Mutating a minibinder against a CoA-binding protein

The target was a CoA-binding protein from the Bacteroidota/Chlorobiota group, possibly a single domain of it.

Target sequence: MTLIEEMLQNTKTIAVIGAKKDEWEYAYKVPHYMTQHDYMVFPVNPKLEGIELFGQPVIDKVNRLIDPIDMVLIFRRPEFLNDHALEILQMAPKPKYVWFQLGIYNDTAAKLLEENGFKVVQNRCIMVEHANLQ

The starting design was a 69-residue minibinder with two helices joined by an acidic loop.

Starting sequence: QSQSSSSRRRRRMMLMMFEMMFKMAYEAMGDDDDDGGDEEDEEEKKRRKKMMKAMMEALFEMFELIEKQ

A model of the two together, with the target as the first chain:
């Protein structure tokens, strides 16, 4: 079983850092696809705090989630990922998985997370990887 | 069995093509989701956003067609 297969089979709850509200945006469409396939999505974006997306209130920082999270999915430019990795390290209980979406690559953040027990996938479209397994 | 195998190979190839086209479109968007360009005229920003929206909608329609197979 590949890491991607493991992550997709063992995840039920996904926190999405950089979720968007406009339906044409890929950071809307990809999380929406996941909700259609039995994943529960918790949207995180400080600019959208207070609105509802995917049946959940949008919150400003991922470490403020009280719901147990299996995977953190990130739609942010690579230069922001070091800060998000620090936020993820503060989550309780800790998620098992972190996914940097297609176009997003940051080895420093990935290594920090891996050194702290997270399994990390970078630069892959979670929607496409899920579709490939169906 | 062979039809199913052939269909999956074609589907996988089309998904790979979608990823390539998506990455190219994403990189063309300028990717700063928070800041916006200070020196750009608002009309040009609107025109670029409209074009990117159309491009993303077309790419996702292609994905939907691929997934139906």
């Amino acid at each position: 079983m590949t890491l991607i297969e493991e992550m997709l089979q063992n995840t039920k709850t996904i926190a999405v850092i950089g979720a968007k509200k406009d339906e044409w945006e890929y950071a809307y469409k990809v999380p929406h696809y996941m909700t259609q396939h039995d994943y529960m999505v918790f949207p995180v974006n400080p600019k959208l705090e207070g609105i509802e997306l995917f049946g959940q209130p949008v919150i400003d920082k991922v470490n403020r989630l009280i719901d147990p999270i299996d995977m953190v999915l990130i739609f942010r430019r690579p230069e922001f990922l070091n800060d998000h990795a620090l936020e993820i390290l503060q989550m309780a209980p800790k998620p098992k998985y972190v996914w940097f979406q297609l176009g997003i690559y940051n080895d420093t953040a990935a290594k920090l997370l891996e050194e702290n027990g997270f399994k990390v996938v970078q630069n892959r479209c979670i929607m496409v990887e899920h579709a490939n397994l169906q | 069995q062979s039809q199913s195998s052939s269909s999956r190979r074609r589907r996988r190839m089309m998904l790979m093509m979608f990823e390539m086209m998506f990455k190219m479109a994403y990189e063309a968007m300028g990717d700063d989701d928070d800041d916006g360009g200070d020196e750009e005229d608002e009309e040009e920003k609107k025109r670029r956003k409209k074009m990117m929206k159309a491009m993303m909608e077309a790419l996702f329609e292609m994905f939907e067609l691929i997934e139906k197979q």

The site on the target combined helices and loops. Target residues Y26, Y33, L102, M127, V128 and A131 formed a largely nonpolar surface, accompanied by a loop tryptophan, W24, and the basic residues K20, R76 and R77.

The binder met the nonpolar surface with L15, F18 and F22 from its first helix and F60 and F63 from its second. Its K49, M52, K53 and M56 gathered around target W24, while its loop aspartates faced the basic residues. All mutations were in the binder. Nothing was measured in a lab: the structures were predicted, and each effect was judged by computation.

1. The K53→F mutant was predicted to bind the target far worse than the starting design. K53, in the second helix, had rested against target W24, and with phenylalanine there the binder could not be placed reliably. Lysine can lay its flexible carbon chain along an indole ring while keeping its charge in water, an arrangement that a rigid phenyl ring may have been unable to replace.

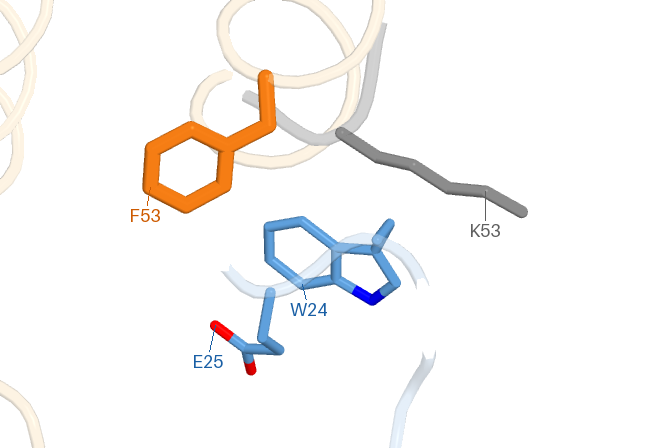
K53→F is overlaid on the earlier pose, with the old side chain gray, the new one orange, and target W24 and E25 blue. Each close-up shows one of several predicted models, with close polar atoms joined by dashes; the description keeps to bonds found in a majority of the models.

2. For the K53→W mutant, predicted affinity fell steeply relative to the starting design. Again the lysine touching target W24 was removed, and no dependable binding position emerged. Since both aromatic replacements fared badly, the position probably needed lysine's slimness or its charge.

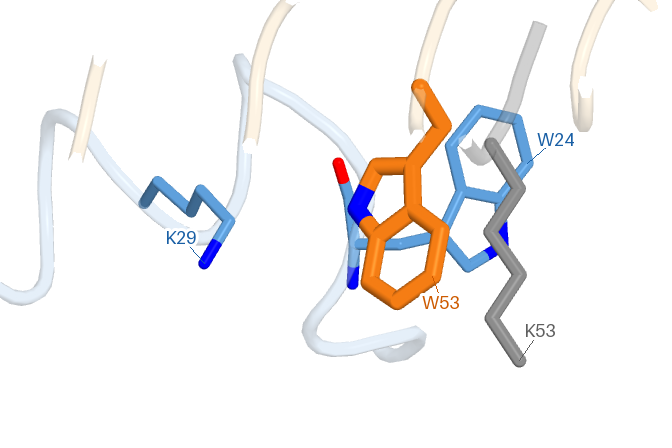
K53→W is overlaid on the earlier pose beside target W24 and K29.

3. All told, the K49→W mutant was expected to bind the target much more weakly. K49 sat one helical turn before K53 and also leaned on target W24. The mutant's placement was too uncertain to reveal new contacts, but the result suggested that a large ring was a poor substitute for either lysine.

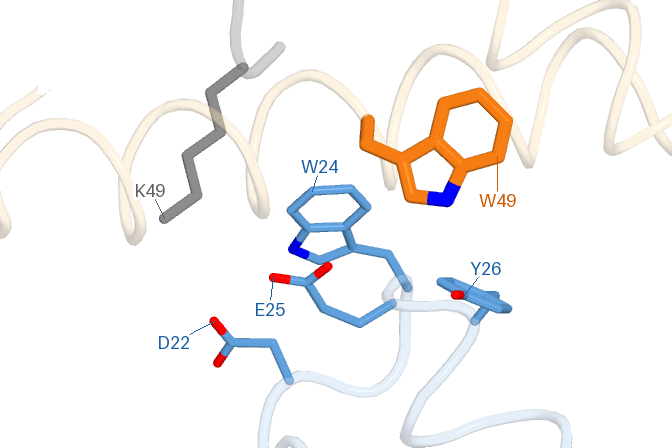
K49→W is overlaid on the earlier pose near target D22, W24, E25 and Y26.

4. The Y26→L mutant was predicted to bind the target far better. The binder's Y26, in the first helix, had only grazed target L102, whereas leucine settled against both L102 and the target's own Y26. Binder E19 also gained contact with target L102 and a hydrogen bond to the backbone of target C125, and binder F22 reached C125 too. A smaller, wholly nonpolar side chain may have let the helix seat more closely. This mutant became the best design so far.

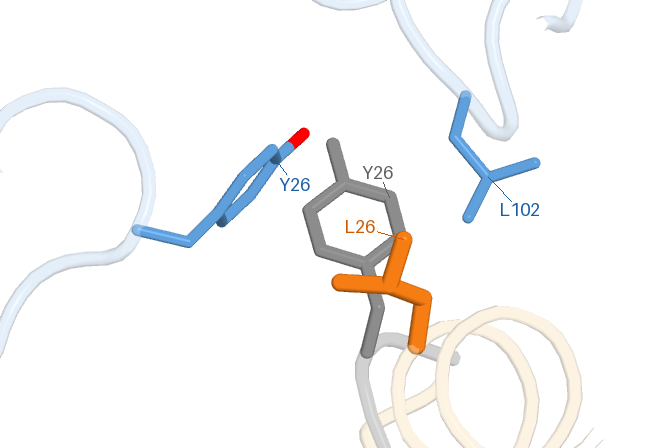
Binder Y26→L is shown with target Y26 and L102.

5. For the L15→Q mutant, computed affinity fell relative to the best design so far. Glutamine touched target A131 and N132 just as leucine had, while binder E67 lost its hydrogen bond to target Y33. One plausible cost was partly burying a polar amide against alanine without a hydrogen bond in return. L15 was kept.

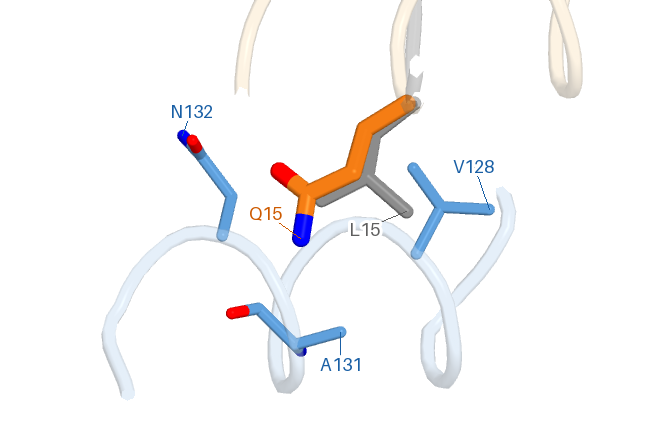
L15→Q is shown with target V128, A131 and N132.

6. All told, the F22→L mutant was modelled to bind the target more strongly. Leucine kept this first-helix position's contacts with target Y26 and L102 but no longer reached C125. Binder D33 gained a salt bridge to target K20, while binder L26 parted from target L102, F60 from target V30, and E67 from its hydrogen bond with target Y33. These changes did not clearly explain the gain, although leucine may simply have fitted the nonpolar patch more comfortably. The best design so far now carried F22→L/Y26→L.

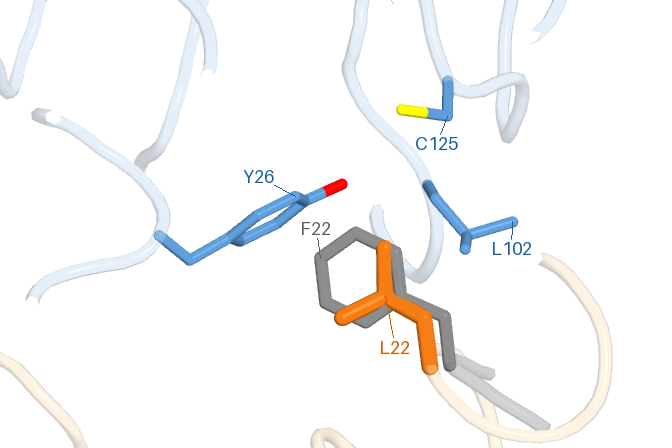
F22→L is shown with target Y26, L102 and C125.

7. The F60→W mutant was predicted to bind about as well as the best design so far. In the second helix, tryptophan preserved phenylalanine's contacts with target Y26, K29 and M127, and it also touched target W24 and hydrogen-bonded to its backbone. However, binder E19 lost its contact with target L102 and its bond to target C125, and binder D33 lost its bridge to target K20. Gains and losses may have cancelled, and F60 stayed.

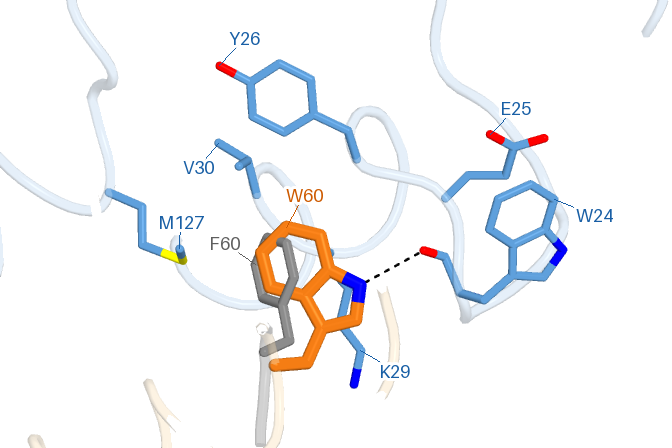
F60→W is shown with target W24, E25, Y26, K29, V30 and M127.

8. For the A28→M mutant, predicted affinity stayed level. Neither alanine nor methionine made lasting contact with the target from this first-helix position, so the added nonpolar surface apparently had nothing to cover. The salt bridge from binder D33 to target K20 disappeared without evident cost. A28 was retained.

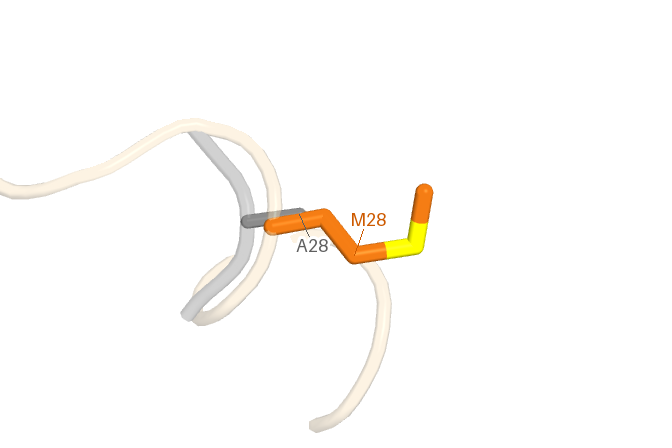
A28→M is shown with no target residue close enough to draw.

9. All told, the G30→P mutant was expected to bind the target no differently. This loop position had no persistent target contact before or after, and binder D33 again lost its bridge to target K20. Proline restricts a backbone much more than glycine does, but any stiffening brought no apparent benefit, and the mutation was dropped.

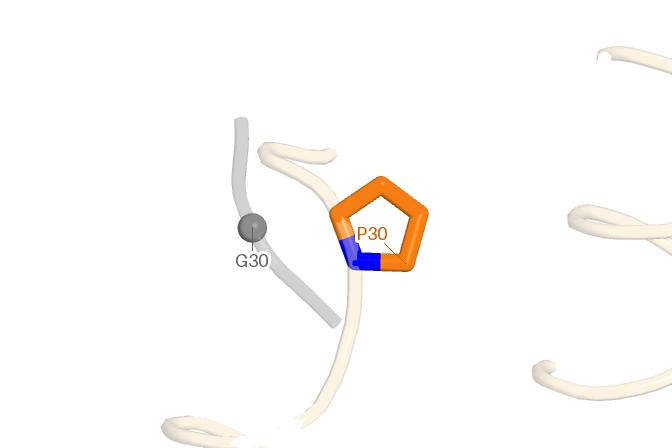
G30→P is shown with no target residue near enough to include.

10. The E19→N mutant was computed to bind the target about as well. In the first helix, glutamate had touched target L102 and V128 and bonded to the backbone of C125, but it also lay near the negative charge of target E129. Asparagine kept only the V128 contact, and binder D33 lost its bridge to target K20. Relief from charge repulsion may have offset these losses. E19 remained.

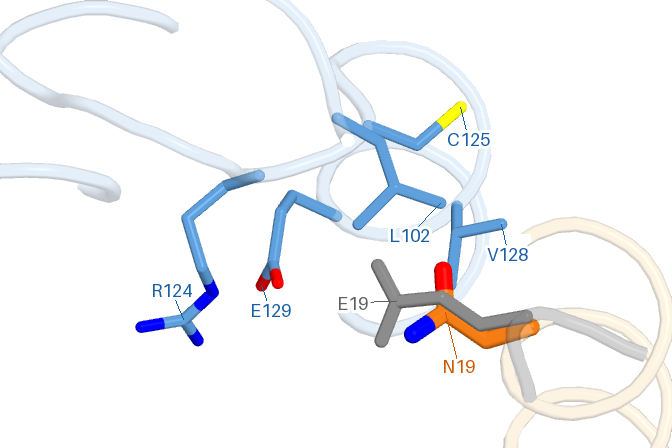
E19→N is shown with target L102, R124, C125, V128 and E129.

11. For the M52→A mutant, modelled affinity held steady relative to the best design so far. Alanine still touched target W24 from the second helix, suggesting that the rest of methionine's long side chain contributed little. The mutation was not carried forward.

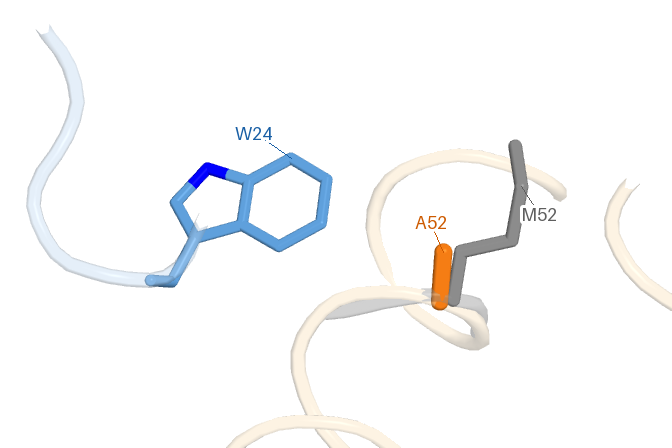
M52→A is shown with target W24.

12. All told, the F63→T mutant was predicted to bind the target much more weakly. Near the end of the second helix, phenylalanine had spanned target Y33, M127 and A131, whereas threonine reached only M127. Binder E19's bond to target C125 and binder D33's bridge to target K20 also vanished. Earlier mutants had lost both harmlessly, so the missing ring was the likelier cause. F63 was kept.

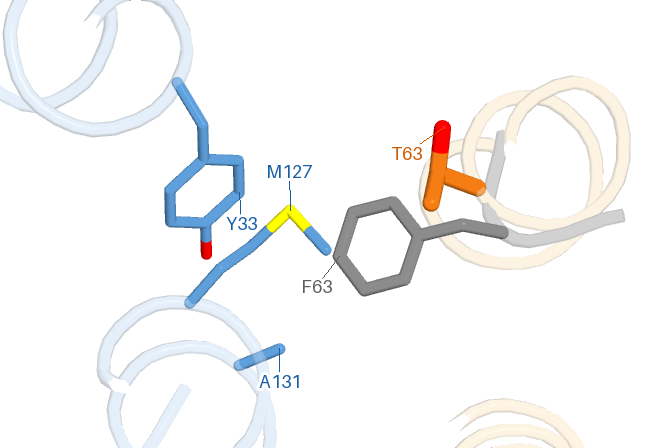
F63→T is shown with target Y33, M127 and A131.

13. The R11→K mutant was expected to bind the target about as well. Arginine, in the first helix, had hydrogen-bonded to the backbone of target A131, which lysine merely brushed. That bond seemed to be worth little, perhaps because water could replace it. R11 stayed.

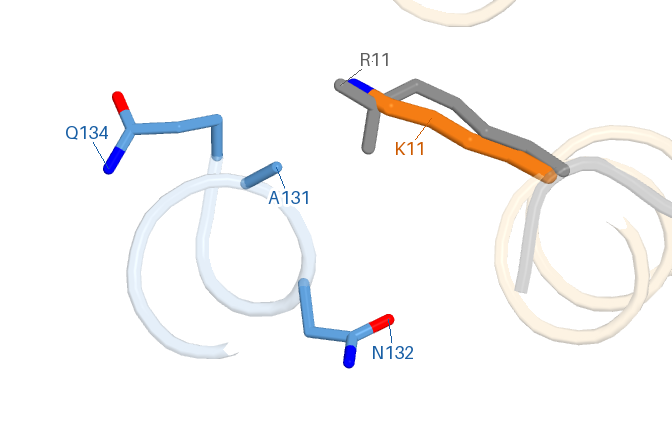
R11→K is shown with target A131, N132 and Q134.

14. For the D32→L mutant, predicted affinity was essentially unchanged. In the best design so far, this loop aspartate made only glancing contact with target R77, and leucine found no regular partner. There was apparently little to lose or gain, and D32 was retained.

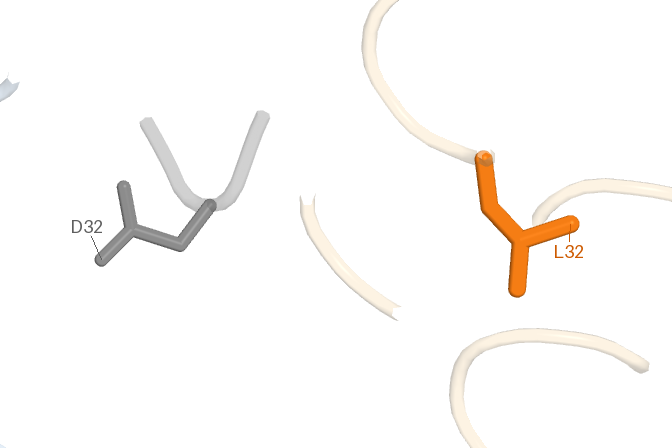
D32→L is shown with the old binder laid onto the new pose and no target residue close enough to draw.

15. All told, the D31→F mutant was modelled to bind the target no differently. The loop aspartate had lain against target R77 and formed a salt bridge with it. Phenylalanine instead met target Y26, F75, R76 and I104, while binder D34 gained contact with target K47. The new packing may only have repaid the lost charge pair, and the mutation was not adopted.

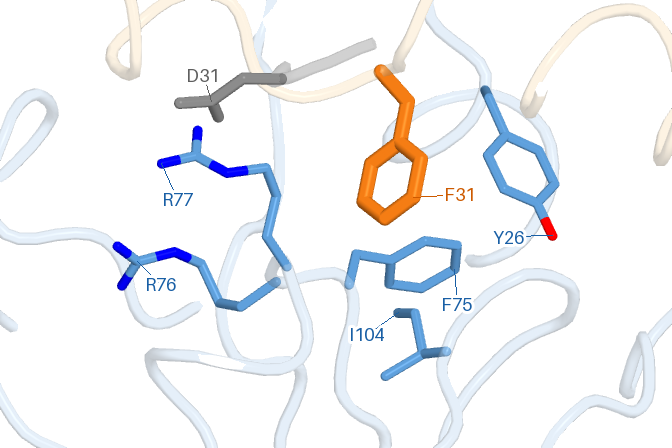
D31→F is shown with target Y26, F75, R76, R77 and I104, with the old binder laid onto the new pose.

16. The E67→D mutant was predicted to bind the target about as well. At the end of the second helix, glutamate had only skimmed target Y33 and A131, and aspartate lightly touched these and target H37. Binder F60 regained target V30, while binder D33 lost its bridge to target K20. The position appeared too loosely engaged for side-chain length to matter, and E67 remained.

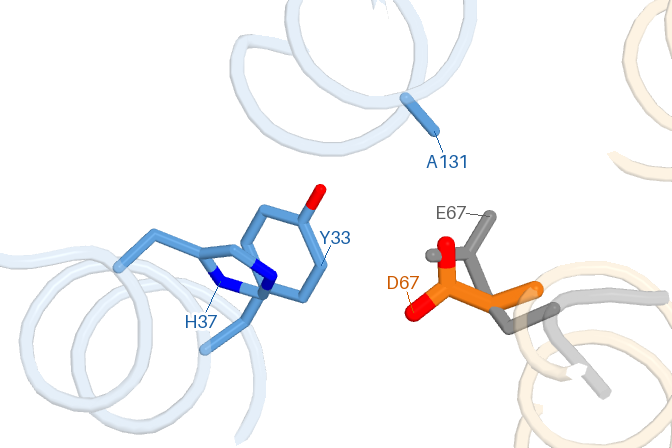
E67→D is shown with target Y33, H37 and A131.

17. For the K23→L mutant, computed affinity stayed level. Both side chains lay against target L102 from the first helix, suggesting that lysine contributed through its carbon chain more than its charge. Binder E67 recovered its hydrogen bond to target Y33, and binder D33 lost its bridge to target K20. K23 was kept.

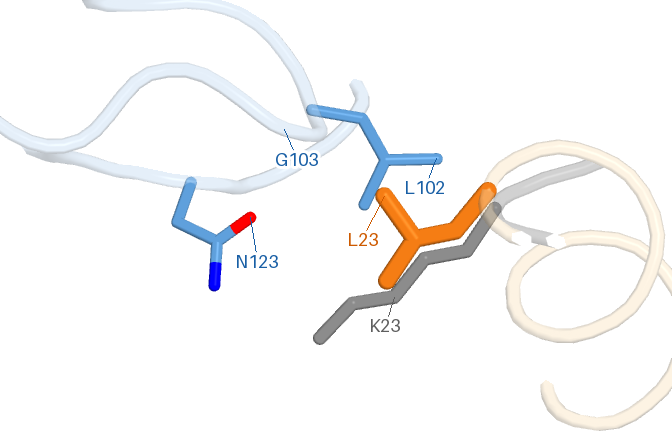
K23→L is shown with target L102, G103 and N123.

The best design overall was F22→L/Y26→L. It was predicted to bind far better than the starting design, and its interface was modelled with confidence.

Final sequence: QSQSSSSRRRRRMMLMMFEMMLKMALEAMGDDDDDGGDEEDEEEKKRRKKMMKAMMEALFEMFELIEKQ

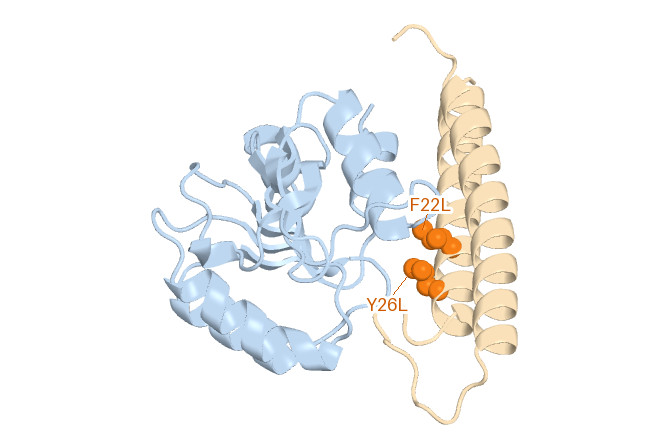
The final complex is shown with the target pale blue, the binder pale orange, and the side chains changed by F22→L/Y26→L as orange spheres.

For this target, the predictions favored leucine over the original aromatic rings at binder positions 22 and 26, facing the patch around target Y26 and L102. They also favored leucine over glutamine at binder position 15, against target A131 and N132, and strongly preferred phenylalanine to threonine at 63, across target Y33, M127 and A131. Binder position 60 accepted either phenylalanine or tryptophan. Binder F18 and M56 added nonpolar contacts but were never varied.

Beside target W24, the predictions favored keeping the binder's lysines at 49 and 53, while alanine sufficed at 52. Individual hydrogen bonds and loop salt bridges appeared replaceable, and extra contacts alone did not ensure better predicted binding. The changes to avoid were aromatic rings in place of those two lysines, a polar amide at 15, and a small polar side chain at 63.